The target is an HMA domain-containing protein from a Euryarchaeota archaeon.

Target sequence: MTTEHVLEVVGMTCGGCSARLQRVFMEKSGIISAEVDHEHGRAIIHADDSVTAHDIMEIVQSTGFDVK

Starting antibody Fv, numbered sequentially along each chain: VH: EVQLQQSGAELVKPGASVKLSCTASGFTFTSRSMHWVKQRPEQGLEWIGRINPDDGYTRYDPKFQGKATITADTSSNSAYLQVSSLTSEDTAVYYCARDNEEIYVMAYWGQGTSVTVSS VL: DIQMTQTTSSLSASLGDRVTISCRASQDVDDDVNWYQQKPDGTVKLLIYYADNLASGVPSRFSGSGSGTDYSLTISNLEQEDVATYFCQQEYLGKLTFGGGTKLEIK

Modelled complex:
């Protein structure tokens, strides 16, 4: 089963920010897809049901960004 | 200083398999993905796939799914590429590459390993 | 699949010239385009990342530009050491594809 997570991400202010966050997600097991929109500060993540919203939040925070 | 040292040239027969190695130094091996890239003599570069050495998670270009196998051994700081069921189309130079810590782009490349498949 | 097209496969120029190498993506890749130099001995180096950022240790005579589907690498004040093949590469959504390469020769 796949769960969609929609996040508001704070701190994406420079070139390559969306690409970097997308790459960090795509390196993690259980992440199926990651679509990051730096203009609106939004990320849409599809993941296995074993991946929790807390896990997603920790991934974002590990890159130096934050979740609203 | 980041360095990627690849194993030596291989001459192999059709139908066999080959396993190439890429040994990394000068960084924390598990912190970023390792990639393998193929270059045929008269063609450009083709991305084969990547491995996250921290958990062994891999992704492959669909063209190489079932053909290539990427593994990593953290005790030797090495990534490996196995190419199976070799044909003349597998004759190429194979590069390993590593993402830079900050930008997540293939900033460090090995010297390449030549594989020749001949009958 | 996202295709990266470098329509110029080979290019000749003189020392000191300015050259521009073009790369077109089959769809918008959100500036996720990198440029690599492959020397004749096979040595590969990253030159430009995320369309227009200069990689560490790369001379400032190299620059990148572009957006959407159209990207360029510019080399000013050509030097003999710039004899190489240049590849664009995209990594949009985690799948990497390369352009076919542009071989630069100096006459």
């Amino acid at each position: 089963m796949t769960t969609e997570h929609v996040l508001e991400v704070v701190g994406m202010t420079c070139g390559g920010c969306s690409a970097r966050l997308q790459r960090v997600f795509m390196e993690k097991s259980g992440i199926i897809s990651a679509e990051v929109d730096h203009e609106h500060g939004r990320a849409i993540i599809h993941a296995d049901d074993s991946v929790t919203a807390h896990d997603i939040m920790e991934i974002v925070q590990s890159t130096g960004f934050d979740v609203k | 200083e980041v360095q990627l040292q690849q194993s030596g040239a291989e001459l192999v027969k059709p139908g066999a398999s080959v396993k190439l190695s890429c040994t990394a130094s000068g960084f924390t091996f598990t912190s970023r993905s390792m990639h393998w890239v193929k270059q045929r003599p008269e063609q450009g570069l083709e991305w084969i796939g990547r491995i996250n050495p921290d958990d062994g998670y891999t992704r492959y270009d669909p063209k190489f799914q079932g053909k290539a196998t990427i593994t990593a051994d953290t005790s030797s700081n090495s990534a490996y590429l196995q190419v199976s069921s070799l044909t003349s189309e597998d004759t190429a130079v194979y590069y390993c590459a590593r993402d830079n810590e900050e930008i997540y782009v293939m900033a460090y490349w090995g010297q390449g390993t030549s594989v020749t498949v001949s009958s | 699949d996202i295709q990266m097209t470098q329509t110029t496969s080979s290019l000749s120029a003189s020392l000191g010239d300015r050259v521009t190498i073009s790369c077109r993506a089959s769809q918008d890749v959100d500036d996720d385009v990198n440029w690599y130099q492959q020397k004749p001995d096979g040595t590969v180096k990253l030159l430009i990342y995320y369309a227009d950022n200069l990689a560490s240790g790369v001379p400032s005579r190299f620059s990148g530009s572009g957006s959407g589907t159209d990207y360029s690498l510019t080399i000013s004040n050509l030097e003999q050491e710039d004899v190489a093949t240049y590849f664009c590469q995209q990594e949009y959504l985690g799948k990497l594809t390369f352009g076919g390469g542009t071989k630069l020769e100096i006459k």

All structures and effects on binding here are computed predictions, not measurements.

## Trial 1: light L93G

Light Leu93, in CDR-L3, only grazed target Gln22 and Ala34. In a word, the predicted effect of L93G was neutral, and the starting design stayed. Glycine made only faint contacts, while light Glu91 gained a backbone hydrogen bond to target Gln22 and light Tyr50 stopped packing on target Arg23. The leucine apparently contributed little in this pose.

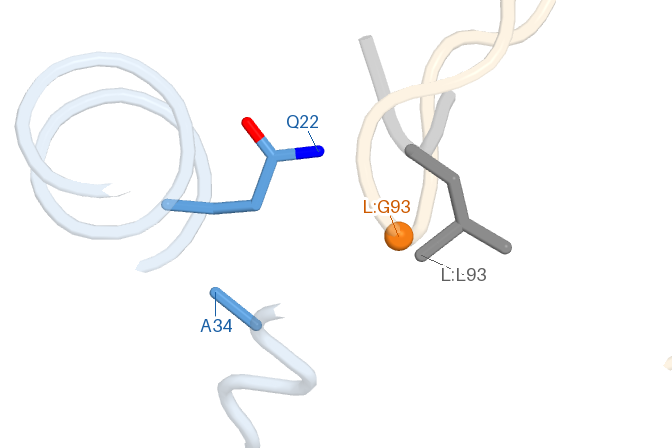
Light L93G near target Gln22 and Ala34, with the old side chain gray, the new one orange and target residues blue. Throughout, dashed lines are the polar contacts of just the one model drawn; the discussion ignores those that don't recur across predictions.

## Trial 2: light D30L

Light Asp30, in CDR-L1, brushed target Ser18 and His38. With D30L, predicted binding was stronger, and this became the best design so far. Leucine packed on target Asp37, light Asp32 settled against target Ala19, and heavy Arg59 gained a hydrogen bond to the backbone of target Ile32. Removing a negative charge near Asp37 may have helped.

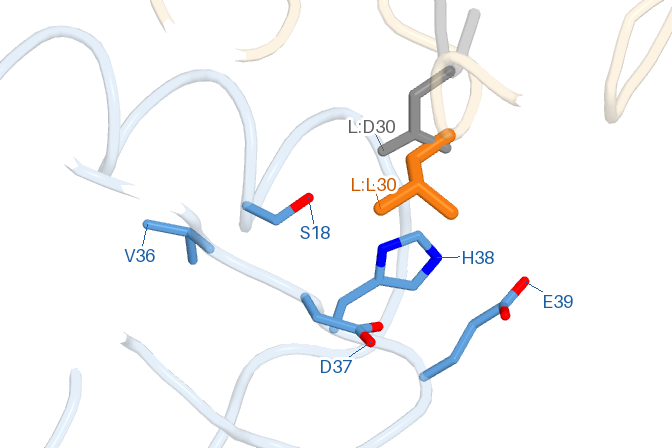
Light D30L beside target Ser18, Asp37 and His38.

## Trial 3: light Y92F

Light Tyr92, in CDR-L3, lightly touched target Gln22, Glu35 and Val36. With Y92F, predicted recognition matched the best design so far, and the mutation was dropped. Phenylalanine packed on Glu35 without benefit, and the hydroxyl seemed dispensable.

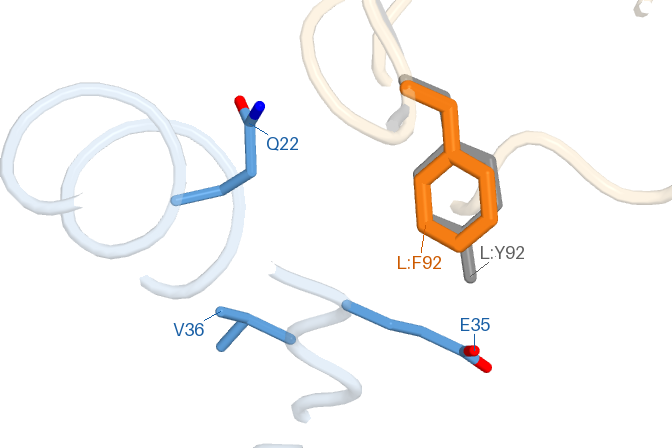
Light Y92F near target Gln22, Glu35 and Val36.

## Trial 4: heavy D55Q + Y57D + Y104F

In heavy CDR-H2, Asp55 grazed target Ser29, and Tyr57 packed on target Lys28 and Ser29. Heavy Tyr104, in CDR-H3, lay against target Arg20, Arg23, Val24 and Glu27, its backbone hydrogen-bonded to Arg23. Modelled binding was impaired, and the variant was set aside. Phe104 kept the tyrosine's contacts and Gln55 hydrogen-bonded to the Ser29 backbone, but Asp57 barely reached the target. Losing that ring's packing is a plausible cause, though no mutation was isolated.

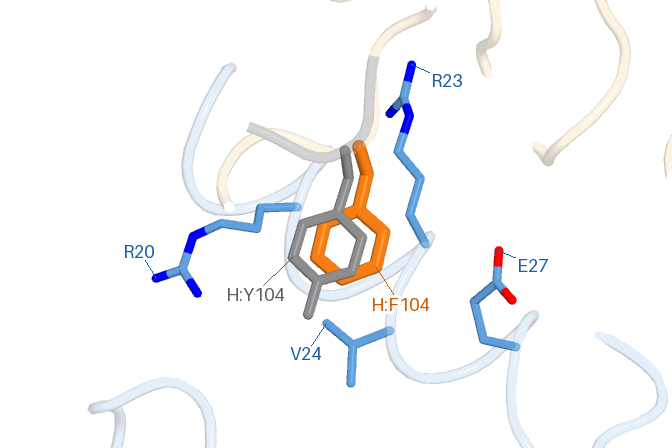
Heavy Y104F against target Arg20, Arg23, Val24 and Glu27.

## Trial 5: heavy D55S

Heavy Asp55 had only its marginal contact with target Ser29. Relative to the best design so far, D55S was predicted to bind far worse and was discarded. No reliable pose emerged. So faint a contact does not explain this; perhaps the aspartate supports the shape of CDR-H2.

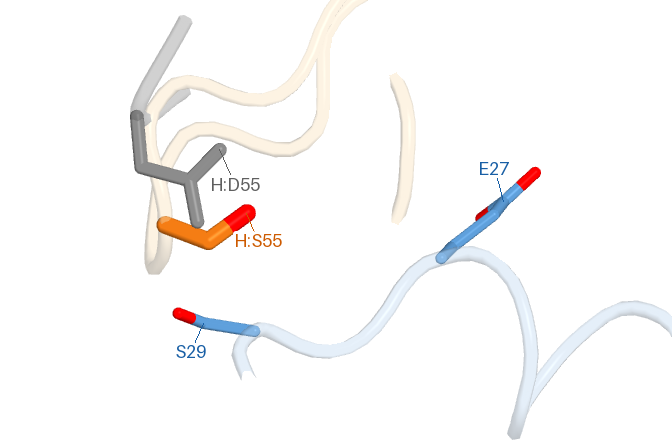
Heavy D55S near target Glu27 and Ser29.

## Trial 6: heavy Y104N

Heavy Tyr104 covered the target helix at Arg20, Arg23, Val24 and Glu27. The predicted verdict on Y104N was much worse, so tyrosine stayed. The complex could not be modelled with confidence. A small polar amide is probably a poor partner for Val24 and the aliphatic stems of the arginines.

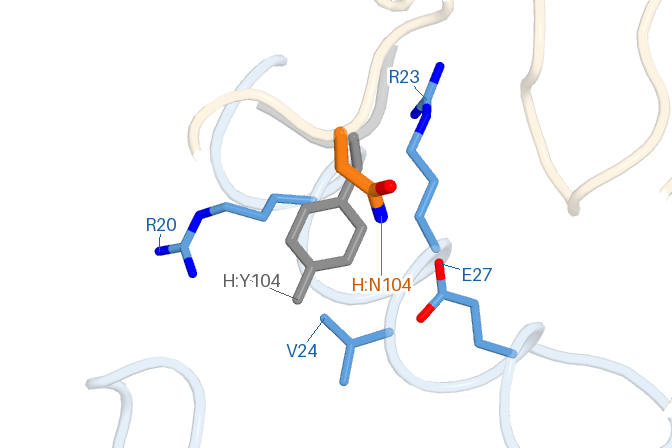
Heavy Y104N laid onto the earlier pose, with target Arg20, Arg23, Val24 and Glu27.

## Trial 7: heavy S33A

Heavy Ser33, in CDR-H1, hydrogen-bonded to target Glu27. With S33A, computed binding was about as strong as before, and serine was retained. That bond disappeared, as did those from heavy Asn52 and Arg59 to the backbones of target Glu27 and Ile32, respectively. These bonds seemed to add little on balance.

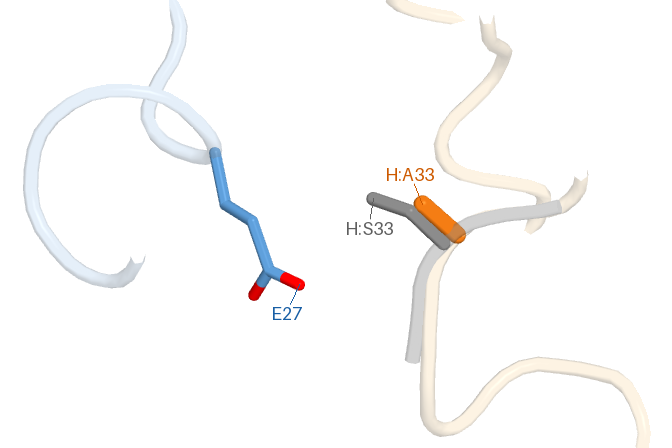
Heavy S33A beside target Glu27.

## Trial 8: heavy R59S

Heavy Arg59, in CDR-H2, packed on target Met26 and hydrogen-bonded to the backbones of Met26, Ile31 and Ile32. With R59S, predicted recognition was far poorer, and the mutation was dropped. The variant had no dependable placement. Serine presumably cannot reach the carbonyls that the long arginine and its guanidinium tied together.

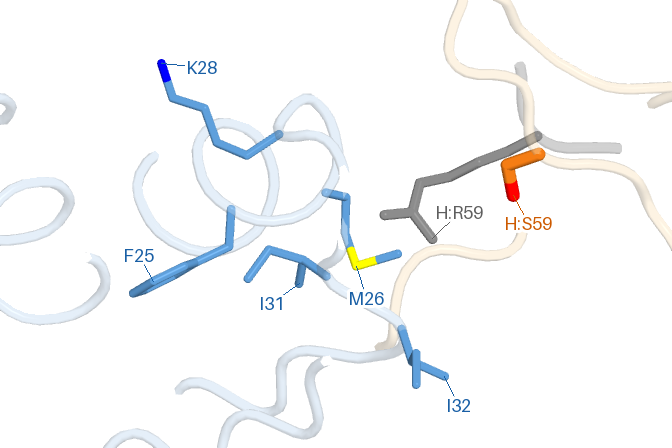
Heavy R59S facing target Met26, Ile31 and Ile32.

## Trial 9: heavy I103L

Heavy Ile103, in CDR-H3, just touched target Arg23. Predicted binding was essentially unchanged by I103L, which was not kept. Leucine made no persistent target contact, suggesting a peripheral position.

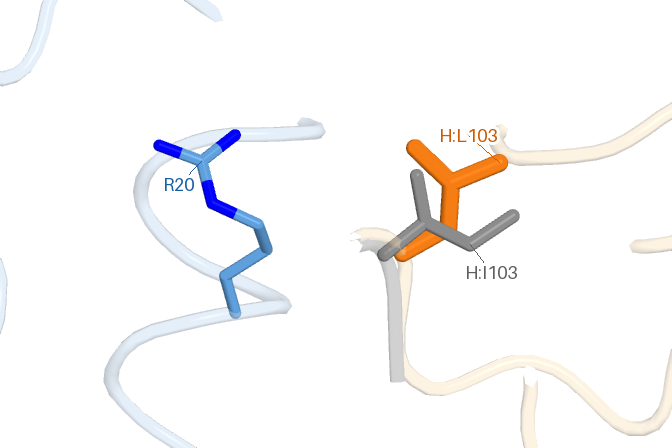
Heavy I103L near target Arg20.

## Trial 10: light D32E

Light Asp32, in CDR-L1, packed on target Ala19 and formed a salt bridge with target Arg23. D32E was expected to bind far worse than the best design so far, so aspartate stayed. No convincing pose was found. Since the charge was preserved, the extra methylene probably misplaced the carboxylate or crowded Ala19.

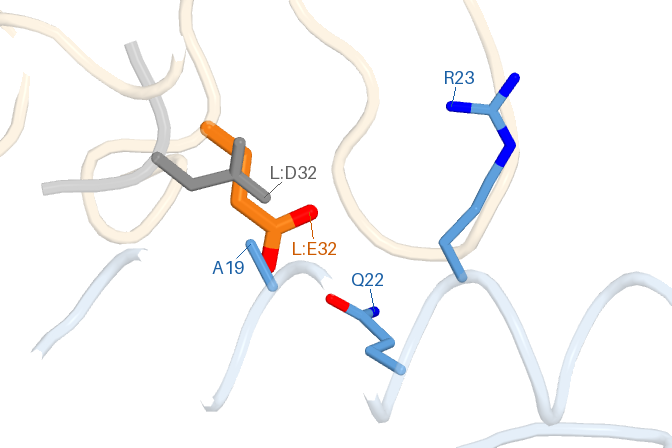
Light D32E beside target Ala19, Gln22 and Arg23.

## Trial 11: heavy R32H + heavy Y104R + light Y92S

Heavy Arg32, in CDR-H1, grazed target Glu27, heavy Tyr104 covered the helix around target Arg23, and light Tyr92 brushed target Gln22, Glu35 and Val36. The predicted effect was strongly harmful, and none was kept. The pose became uncertain. An arginine facing target Arg20 and Arg23 could be repelled, but the other mutations may share the blame.

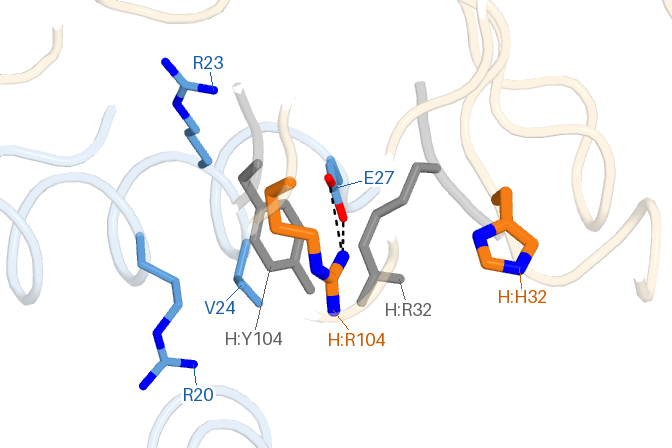
Heavy Y104R and R32H with target Arg20, Arg23, Val24 and Glu27.

## Trial 12: heavy Y104V + light L30D + light Y92D

Heavy Tyr104 still spanned target Arg20, Arg23, Val24 and Glu27, light Leu30 packed on target Asp37, and light Tyr92 made only glancing contacts. Modelled binding was stronger, making this the best design so far.

Val104 kept the packing on both arginines and the backbone bond to Arg23. The restored Asp30 hydrogen-bonded to target His38, while Asp92 merely grazed target Gln22. Heavy Arg32 now formed a salt bridge with Glu27, and light Leu93 packed on target Met26, although heavy Ser33 lost its Glu27 bond and heavy Arg59 lost some contacts. The smaller, still nonpolar valine may have opened Glu27 to Arg32, but the gain belongs to the combination.

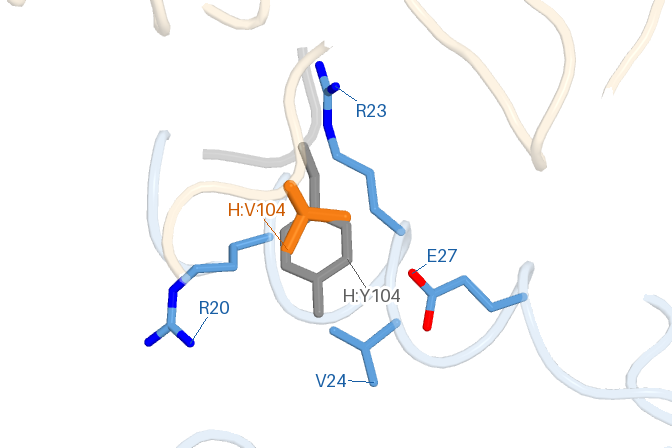
Heavy Y104V against target Arg20, Arg23, Val24 and Glu27.

## Trial 13: heavy D55Q

Heavy Asp55 still barely reached target Ser29. With D55Q alone, predicted recognition was much poorer, and it was discarded. No trustworthy pose remained. This echoed D55S and suggests glutamine may have contributed to the loss in trial 4, although that variant, on a different background, did keep a pose.

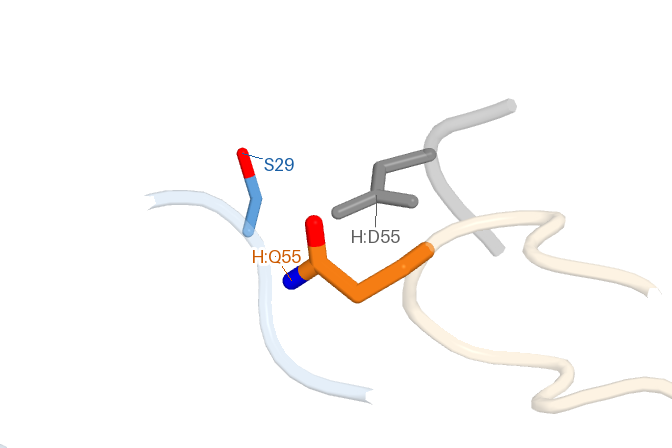
Heavy D55Q near target Ser29.

## Trial 14: light L93Q

Light Leu93 now packed on target Met26 and Ser33, its backbone hydrogen-bonded to target Gln22. Computed binding improved with L93Q, which became the best design so far. Glutamine gave up the Met26 packing, kept the other contacts and added a hydrogen bond to the backbone of target Ala34. An amide probably suits this exposed strand backbone, offering a partner that neither leucine nor glycine side chains can.

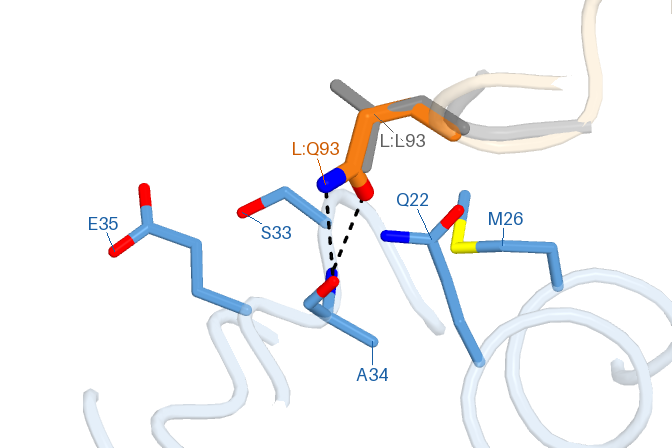
Light L93Q beside target Gln22, Met26, Ser33 and Ala34.

## Trial 15: light N34Q

Light Asn34, in CDR-L1, made slight contact with target Arg23. N34Q was predicted to bind about as well as the best design so far and was not adopted. The longer amide still only skimmed Arg23, apparently adding nothing.

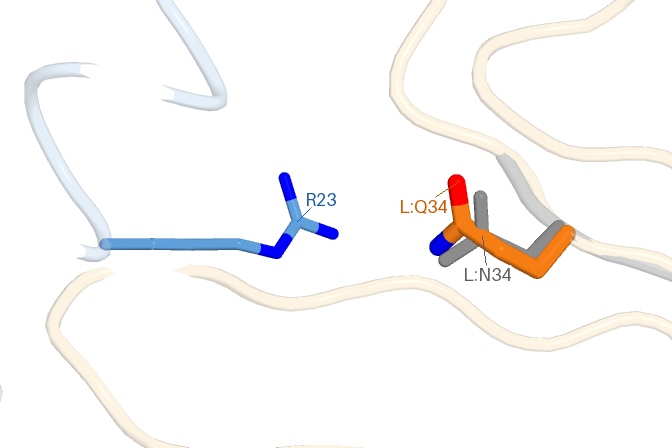
Light N34Q near target Arg23.

## Trial 16: light G94W

Light Gly94, in CDR-L3, just brushed target Met26. The predicted result of G94W was far worse, so glycine stayed. The variant could not be placed confidently. The indole may not fit, or the loop may need glycine's backbone freedom.

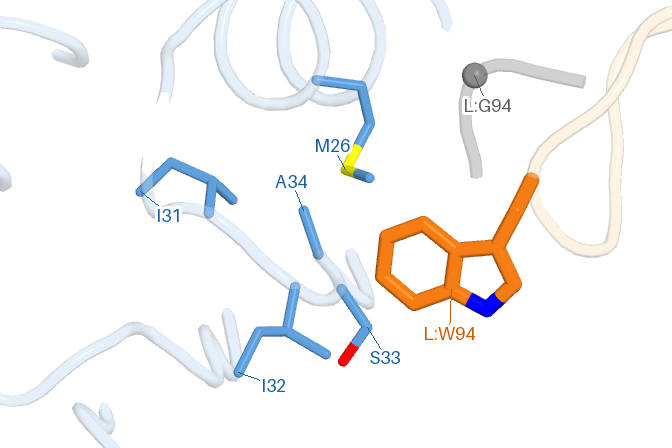
Light G94W laid onto the earlier pose, with target Met26, Ile31, Ile32, Ser33 and Ala34.

## Trial 17: heavy R32K + heavy Y57N + light D92Y

Heavy Arg32 packed on and salt-bridged target Glu27, close to the like charge of target Lys28. Heavy Tyr57 rested on target Lys28 and Ser29, and light Asp92 grazed target Gln22. Modelled binding was much weaker, and the variant was dropped. It gave no credible pose. As in trial 4, losing the Tyr57 ring is a suspect, but the other mutations cannot be excluded.

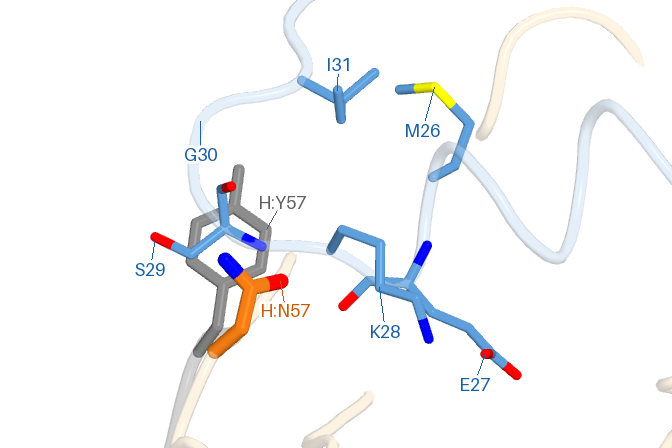
Heavy Y57N laid onto the earlier pose, with target Glu27, Lys28 and Ser29.

## What this target wants

The best design came from trial 14, with a confidently modelled interface and far better predicted binding than the start. It carried heavy Y104V, light Y92D and light L93Q, with light position 30 back at aspartate.

Final sequence: VH: EVQLQQSGAELVKPGASVKLSCTASGFTFTSRSMHWVKQRPEQGLEWIGRINPDDGYTRYDPKFQGKATITADTSSNSAYLQVSSLTSEDTAVYYCARDNEEIVVMAYWGQGTSVTVSS VL: DIQMTQTTSSLSASLGDRVTISCRASQDVDDDVNWYQQKPDGTVKLLIYYADNLASGVPSRFSGSGSGTDYSLTISNLEQEDVATYFCQQEDQGKLTFGGGTKLEIK

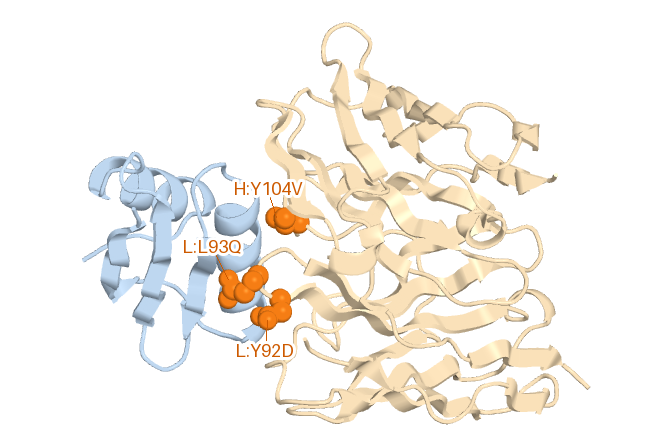
The final complex, with the target pale blue, the binder pale orange and side chains that differ from the start as orange spheres.

The predictions favored surrounding target Arg23 with light Asp32 and Glu91 as salt-bridge partners, light Tyr50 for packing and hydrogen bonding, and a nonpolar residue at heavy 104, where valine sufficed. At the end of that helix and the following loop, the favored design paired heavy Arg32 with target Glu27 and laid heavy Tyr57 on target Lys28 and Ser29, though neither was tested alone. Exposed target backbone suited long polar side chains: heavy Arg59 at Met26 and Ile31, and light Gln93 at Ala34.

The predictions argued against lengthening light Asp32, shortening heavy Arg59, putting asparagine or probably a positive charge at heavy 104, and adding bulk at light Gly94. They also favored keeping heavy Asp55, even though it hardly touched the target.